User: I have a nanobody designed against the Myb-like domain of Xenopus tropicalis Myb/SANT-like DNA-binding domain-containing protein 4.

Target: LKRKRKSNFSVQETQTLLKEIKKRRDIIFSKQLNTTINEMKRKAWEEIAECVNALGEGEQRTGTEVKRRYLDWR

Nanobody: QWQLVESGGGLVQAGGSLRLSCTASGFTDRIKYRGWYRQTAGNEREWVALIARSGTTIYADSVKGRFTISRDNAKNTVYLQMNSLKPEDTAVYYCTAGIKGRDGKVRRYWGQGTPVTVSS

This is the structural model for those sequences.
Amino acid sequence: LKRKRKSNFSVQETQTLLKEIKKRRDIIFSKQLNTTINEMKRKAWEEIAECVNALGEGEQRTGTEVKRRYLDWR
Amino acid sequence: QWQLVESGGGLVQAGGSLRLSCTASGFTDRIKYRGWYRQTAGNEREWVALIARSGTTIYADSVKGRFTISRDNAKNTVYLQMNSLKPEDTAVYYCTAGIKGRDGKVRRYWGQGTPVTVSS
């Protein structure tokens, strides 16, 4: 089953994504490699997705999707 | 089917405070986020504050540090505490909620609006 690509992020969604990443920078950019930090990162990305989704119109994005979008920009 | 009822608006002098309330009616386990937008005449509604289901909050830059969104899940109510009010905060404030439908899409619903006037 193929999924249709979701629309691009709006300016407001993009600004929110970047601001919410910055709030969680100590988790997101941690270089530690353990199961606890990996789970904290996953939860952080899900929380960021919630913020982006609250500003979006209908399409719901997962933490994985918002993480991938951020990494694609870099 | 879903209703959002705001209260707490009014007239206040600059520097003053108001607290808005918004109670949702209906089955609420599908609400993904709640909050407020505001609108001045001739303009689109603009985001003010939102709270996600997890409790994470986001604020527009123009209100950050002055407004606080909170909730009481038992009363199905969200609050907007508005401090250090400025004349530019004058607007109609709309309660909003994002509700997930059976098709999996989240749709935004609006209250009736409550006017806030901040006099100089």
């Amino acid at each position: 089953l193929k999924r249709k690509r979701k629309s691009n992020f709006s300016v407001q969604e993009t600004q929110t994504l970047l601001k919410e990443i910055k709030k969680r920078r100590d988790i997101i950019f941690s270089k530690q490699l353990n199961t606890t930090i990996n789970e904290m990162k996953r939860k952080a990305w899900e929380e960021i997705a919630e913020c982006v989704n609250a500003l979006g119109e209908g399409e719901q994005r997962t933490g994985t999707e918002v993480k991938r979008r951020y990494l694609d920009w870099r | 089917q879903w209703q959002l009822v705001e209260s707490g608006g009014g007239l206040v002098q600059a520097g003053g405070s108001l607290r808005l309330s918004c109670t949702a009616s209906g089955f609420t386990d599908r609400i993904k986020y709640r909050g407020w937008y505001r609108q001045t005449a001739g303009n689109e509604r603009e985001w003010v504050a939102l709270i996600a289901r997890s409790g994470t909050t986001i604020y527009a830059d123009s209100v950050k540090g002055r407004f606080t969104i909170s909730r009481d899940n038992a009363k199905n109510t969200v609050y907007l505490q508005m401090n250090s009010l400025k004349p530019e905060d004058t607007a109609v404030y709309y309660c909003t909620a994002g509700i997930k439908g059976r098709d999996g899409k989240v749709r935004r619903y609006w209250g009736q609006g409550t006017p806030v006037t901040v006099s100089s």

How does it sit?

Expert: Mostly against the target's helices. Numbering each chain sequentially, CDR2's Leu50, Ala52, Thr56 and Ile58 together cover target Glu20, Glu50, Cys51, Ala54 and Leu55, while its Ser54 hydrogen-bonds to target Glu50. CDR1's Tyr33 rests on target Ala54. In the framework, Trp47 meets target Gln12 and Leu55, and Asp61 pairs with target Lys19. In CDR3, Val106 touches target Gln60, and Arg108 hydrogen-bonds to the target backbone at Ala54 and Gly56.

All structures and binding changes here come from a model's assessment of each interface, not from measurement.

User: What do the nanobody mutations Thr56 to Ser and Gly101 to Gln do?

Expert: They are predicted to be beneficial, so this mutant becomes the parent. Ser56 trades packing against target Cys51 for glancing contacts, and neighbouring Thr57 gains a backbone hydrogen bond to target Lys23. Losing a methyl may let CDR2 settle differently. Position 101 makes no lasting contact either way, but could contribute.

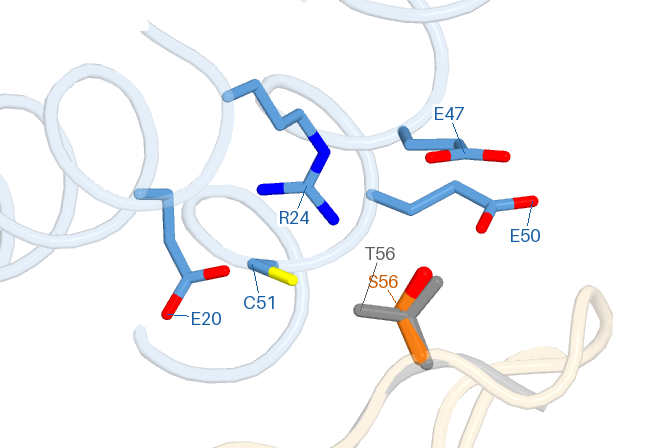
Thr56 (gray) to Ser (orange), with target Arg24, Glu47, Glu50 and Cys51 in blue. Throughout, dashed lines are the polar contacts of just the one model drawn; the text counts only contacts that most of the models share.

User: Tyr33 to Val with Arg108 to Ile?

Expert: This is predicted to be strongly deleterious, and no reliable pose emerges. Isoleucine cannot reproduce Arg108's hydrogen bonds or its salt bridge to target Glu57 in the parent, and valine offers target Ala54 less surface.

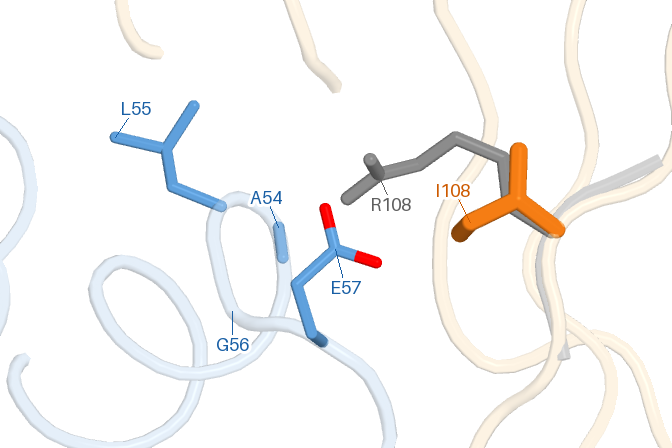
Arg108 to Ile, overlaid on the parent's pose near target Ala54, Gly56 and Glu57.

User: Ser54 to His with Arg108 to Gln?

Expert: The prediction is strongly deleterious, with placement uncertain. Glutamine can donate hydrogen bonds but is shorter than arginine and uncharged, while histidine may disturb serine's bond to target Glu50.

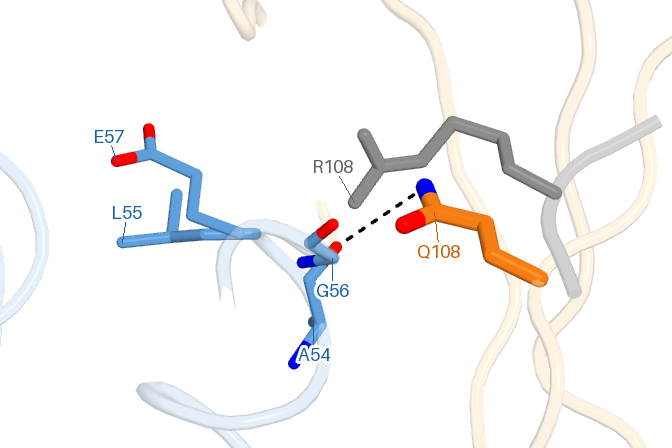
Arg108 to Gln, with target Ala54, Gly56 and Glu57.

User: What about Ser54 to Tyr and Ser56 to Tyr?

Expert: They are predicted to be highly deleterious. The model finds no dependable pose, perhaps because two rings cannot fit where small serines border target Glu50.

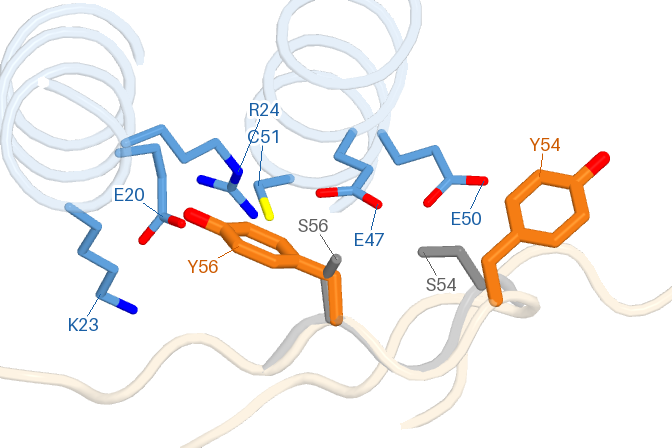
Ser54 to Tyr and Ser56 to Tyr, overlaid on the parent's pose near target Arg24, Glu47 and Glu50.

User: Leu50 to Ile and Ile58 to Met?

Expert: A large deleterious effect is predicted, leaving the pose unresolved. Both original residues touch target Leu55. The replacements remain hydrophobic, suggesting that shape matters on this patch.

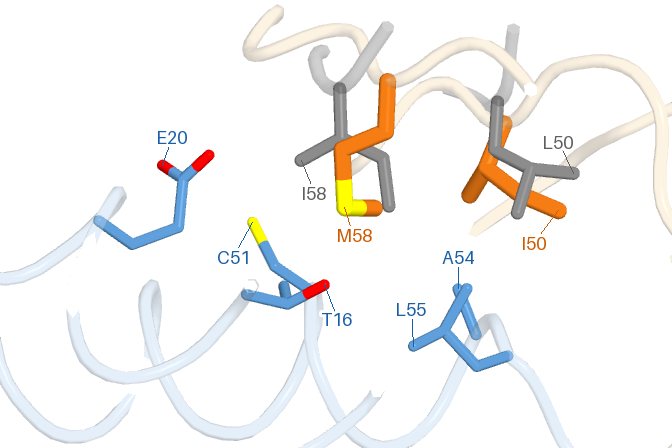
Leu50 to Ile and Ile58 to Met, with target Cys51, Ala54 and Leu55.

User: Ser56 to Tyr with Ile58 to Asn?

Expert: This mutant is predicted to be severely deleterious and cannot be placed reliably. Polar asparagine probably suits target Cys51 and Leu55 less than isoleucine does, and tyrosine may crowd serine's spot.

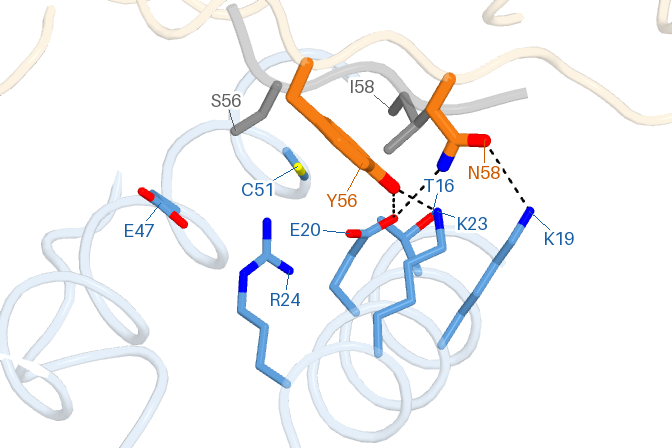
Ser56 to Tyr and Ile58 to Asn, with target Glu20, Arg24 and Cys51.

User: How about Ser54 to Arg and Ile58 to Leu?

Expert: The pair is predicted to be deleterious. Arg54 forms a salt bridge with target Glu50, but Leu58 loses isoleucine's contact with target Thr16, and Trp47 leaves target Gln12. The lost packing may outweigh the new charge pair.

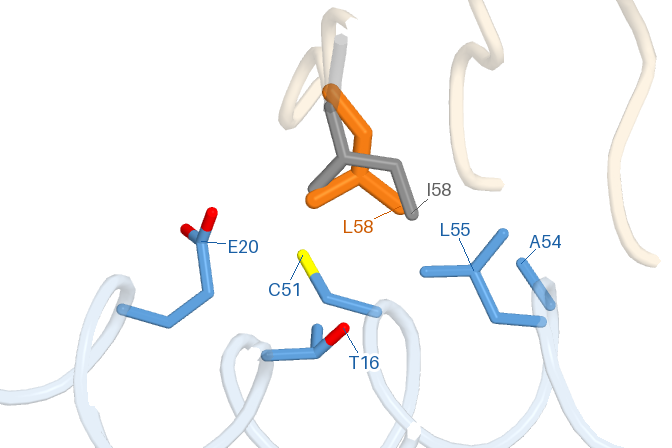
Ile58 to Leu, with target Thr16, Glu20, Cys51 and Leu55.

User: Thr57 to Asn and Ile58 to Thr?

Expert: Strongly deleterious, the model predicts, with no trustworthy pose. Threonine keeps Ile58's branching but offers less hydrophobic surface. Thr57 bonds to target Lys23 through backbone, so its side chain's role is unclear.

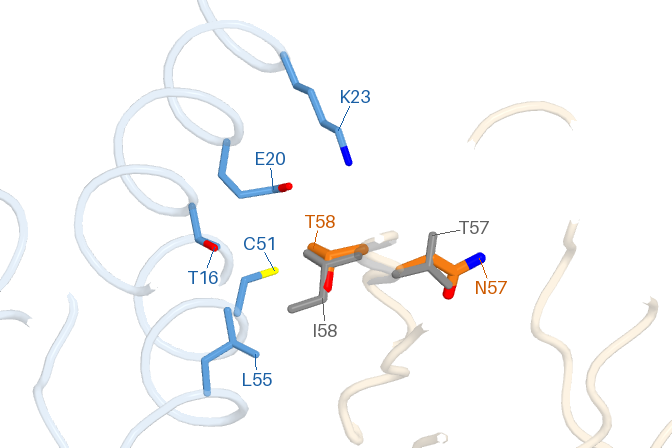
Thr57 to Asn and Ile58 to Thr, overlaid on the parent's pose near target Lys23, Cys51 and Leu55.

User: Tyr33 to Ser with Ala52 to Tyr?

Expert: These are predicted to be highly deleterious. The nanobody sits differently: Ser33 still touches target Ala54 and bonds to its backbone, but position 52 moves from target Glu50 to Thr16 and Leu55. The ring may be too large for alanine's place.

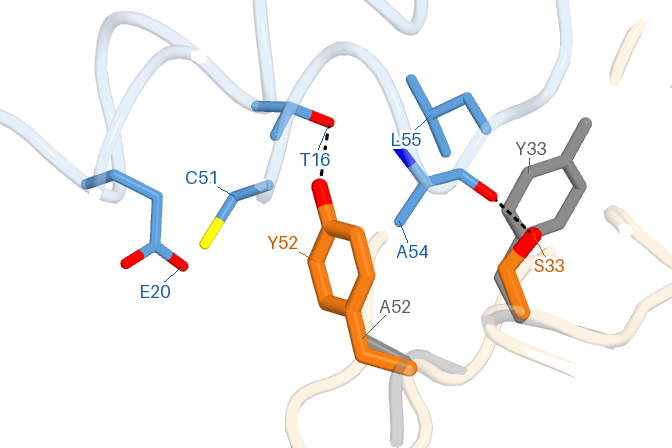
Tyr33 to Ser and Ala52 to Tyr, with the parent superimposed, near target Thr16, Ala54 and Leu55.

User: Leu50 to Met and Ile58 to Met?

Expert: The predicted effect is severely deleterious, and the pose is uncertain. Flexible methionines may fit around target Leu55 less snugly than the branched originals.

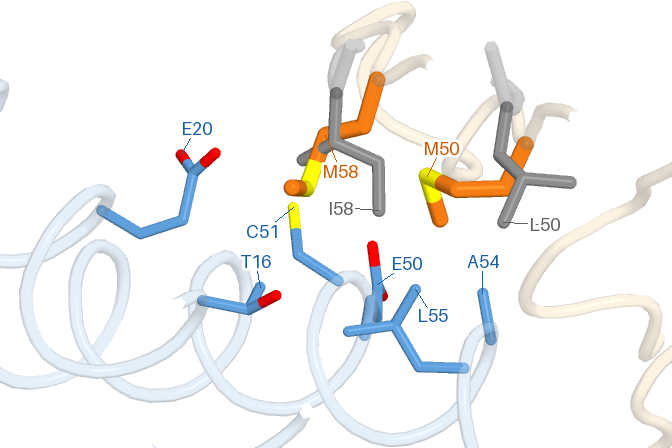
Leu50 to Met and Ile58 to Met, with target Cys51, Ala54 and Leu55.

User: What about Ala52 to Val and Lys105 to Ser?

Expert: This mutant is predicted to be beneficial and becomes the parent. Val52 keeps alanine's contact with target Glu50 and adds Cys51, plausibly filling a small gap, although Ile58 loses target Thr16. Position 105 only grazes target Gly58 before and after. Neither mutation is tested alone.

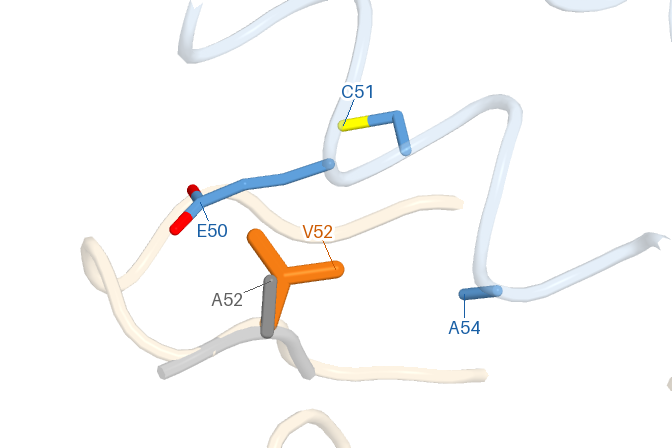
Ala52 to Val, with target Glu50, Cys51 and Ala54.

User: Ile58 to Phe with Arg108 to Glu?

Expert: Against the new parent, they are predicted to be strongly deleterious, with no settled pose. Glutamate cannot donate arginine's hydrogen bonds, and phenylalanine may overfill the space beside target Cys51 and Leu55.

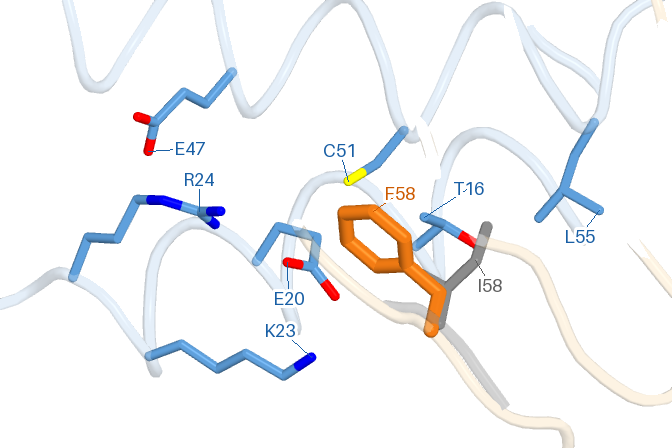
Ile58 to Phe, overlaid on the parent's pose near target Glu20, Cys51 and Leu55.

User: Val52 to Lys and Arg108 to Leu?

Expert: The model predicts a highly deleterious result and cannot place the nanobody with confidence. Leucine lacks arginine's donors for the target backbone, and lysine may be too long for valine's niche despite nearby target Glu50.

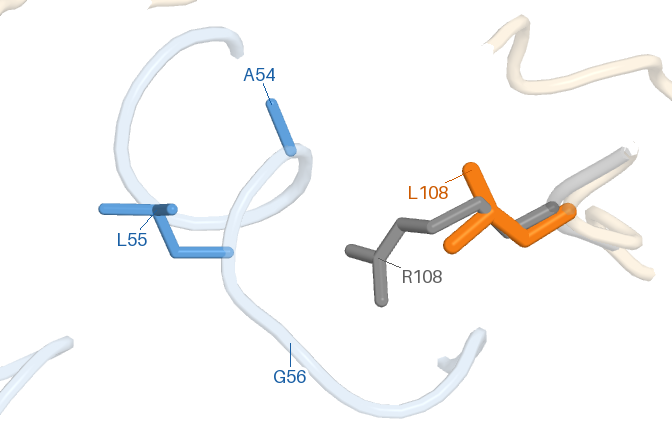
Arg108 to Leu, overlaid on the parent's pose near target Ala54 and Gly56.

User: Tyr33 to Val with Val106 to Thr?

Expert: Together they are predicted to be deleterious. Thr106 keeps valine's contacts and adds a hydrogen bond to target Gln60, and nearby CDR3 residues gain packing. Val33 still touches target Ala54, but the nanobody's Leu50 loses target Leu55, which may cost more than those gains repay.

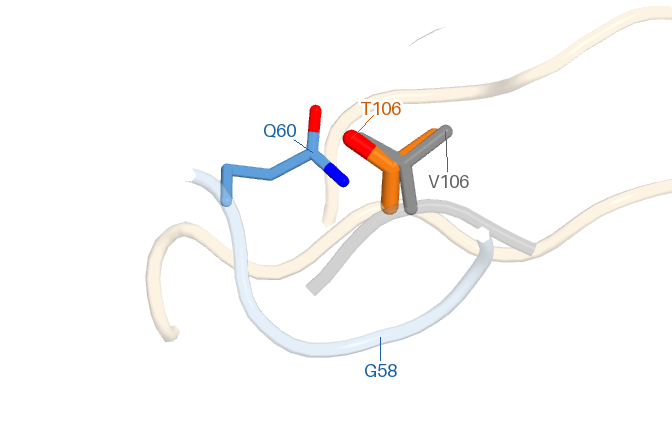
Val106 to Thr, with target Gly58 and Gln60.

User: Val52 to Glu and Ser105 to Thr?

Expert: A severely deleterious change is predicted, without a reliable pose. Glutamate would replace valine's packing with a negative charge beside target Glu50, a likelier cause than a change where Ser105 merely brushes target Gly58.

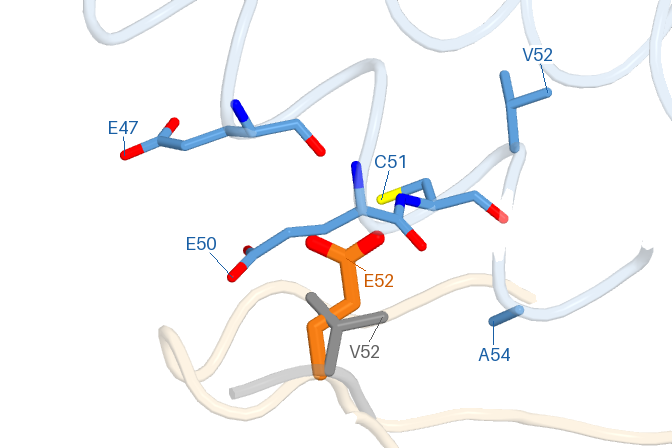
Val52 to Glu, overlaid on the parent's pose near target Glu47, Glu50 and Cys51.

User: Arg53 to Ile with Arg108 to Leu?

Expert: They are predicted to be strongly deleterious. Position 53 only skims target Glu50 either way, whereas Leu108 loses arginine's bonds to the target backbone and makes no lasting contact. That loss probably dominates, although Trp47 gains a hydrogen bond to target Gln12.

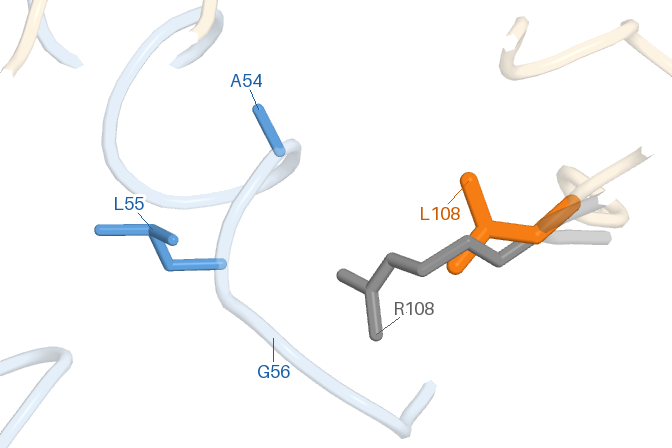
Arg108 to Leu, with target Ala54, Leu55 and Gly56.

User: Leu50 to Phe and Ser54 to Leu?

Expert: The prediction is deleterious. Phe50 keeps leucine's partners. Leu54 lies against target Glu46, Glu47 and Glu50, and neighbouring Arg53 gains contacts, including a salt bridge to target Glu46. However, serine's side-chain bond to target Glu50 disappears, as does Val106's backbone bond to target Gly58, possibly outweighing the gains.

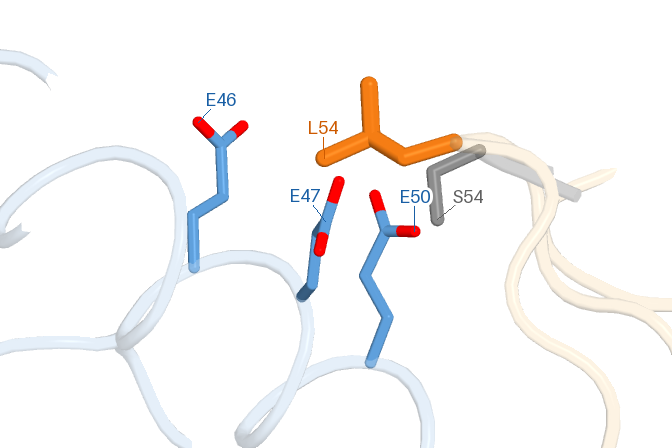
Ser54 to Leu, with target Glu46, Glu47 and Glu50.

User: Which design is best overall?

Expert: The one carrying Ala52 to Val, Thr56 to Ser, Gly101 to Gln and Lys105 to Ser. It is predicted to bind far better than the start, through a confidently modelled interface where Ser56 hydrogen-bonds to target Arg24.

Its sequence: QWQLVESGGGLVQAGGSLRLSCTASGFTDRIKYRGWYRQTAGNEREWVALIVRSGSTIYADSVKGRFTISRDNAKNTVYLQMNSLKPEDTAVYYCTAGIKQRDGSVRRYWGQGTPVTVSS

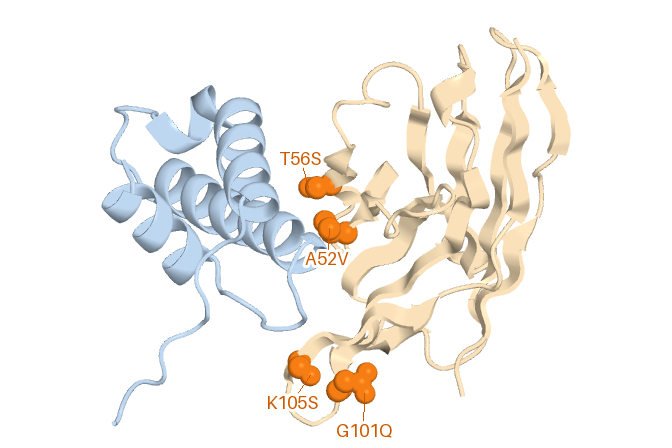
The final complex, with the target pale blue, the nanobody pale orange and the mutated side chains as orange spheres.

User: What does this target want from a binder?

Expert: Mutations come in pairs here, so individual preferences are inferred. The predictions favor closely fitting hydrophobic side chains over target Cys51, Ala54 and Leu55: the nanobody's Leu50, Val52 and Ile58, flanked by Tyr33 and Trp47. They favor small polar serines at 54 and 56, facing target Glu50 and Arg24, and arginine at 108 to reach the target backbone. The best design also keeps Asp61's salt bridge and the backbone bonds of Thr57 and Val106.

They disfavor replacing Leu50, Ile58 or Arg108, even with similar residues, as well as shrinking Tyr33, adding bulk at 54 or 56, and putting a ring or charge at 52. New polar contacts at the rim do not appear to compensate for disturbing the existing fit.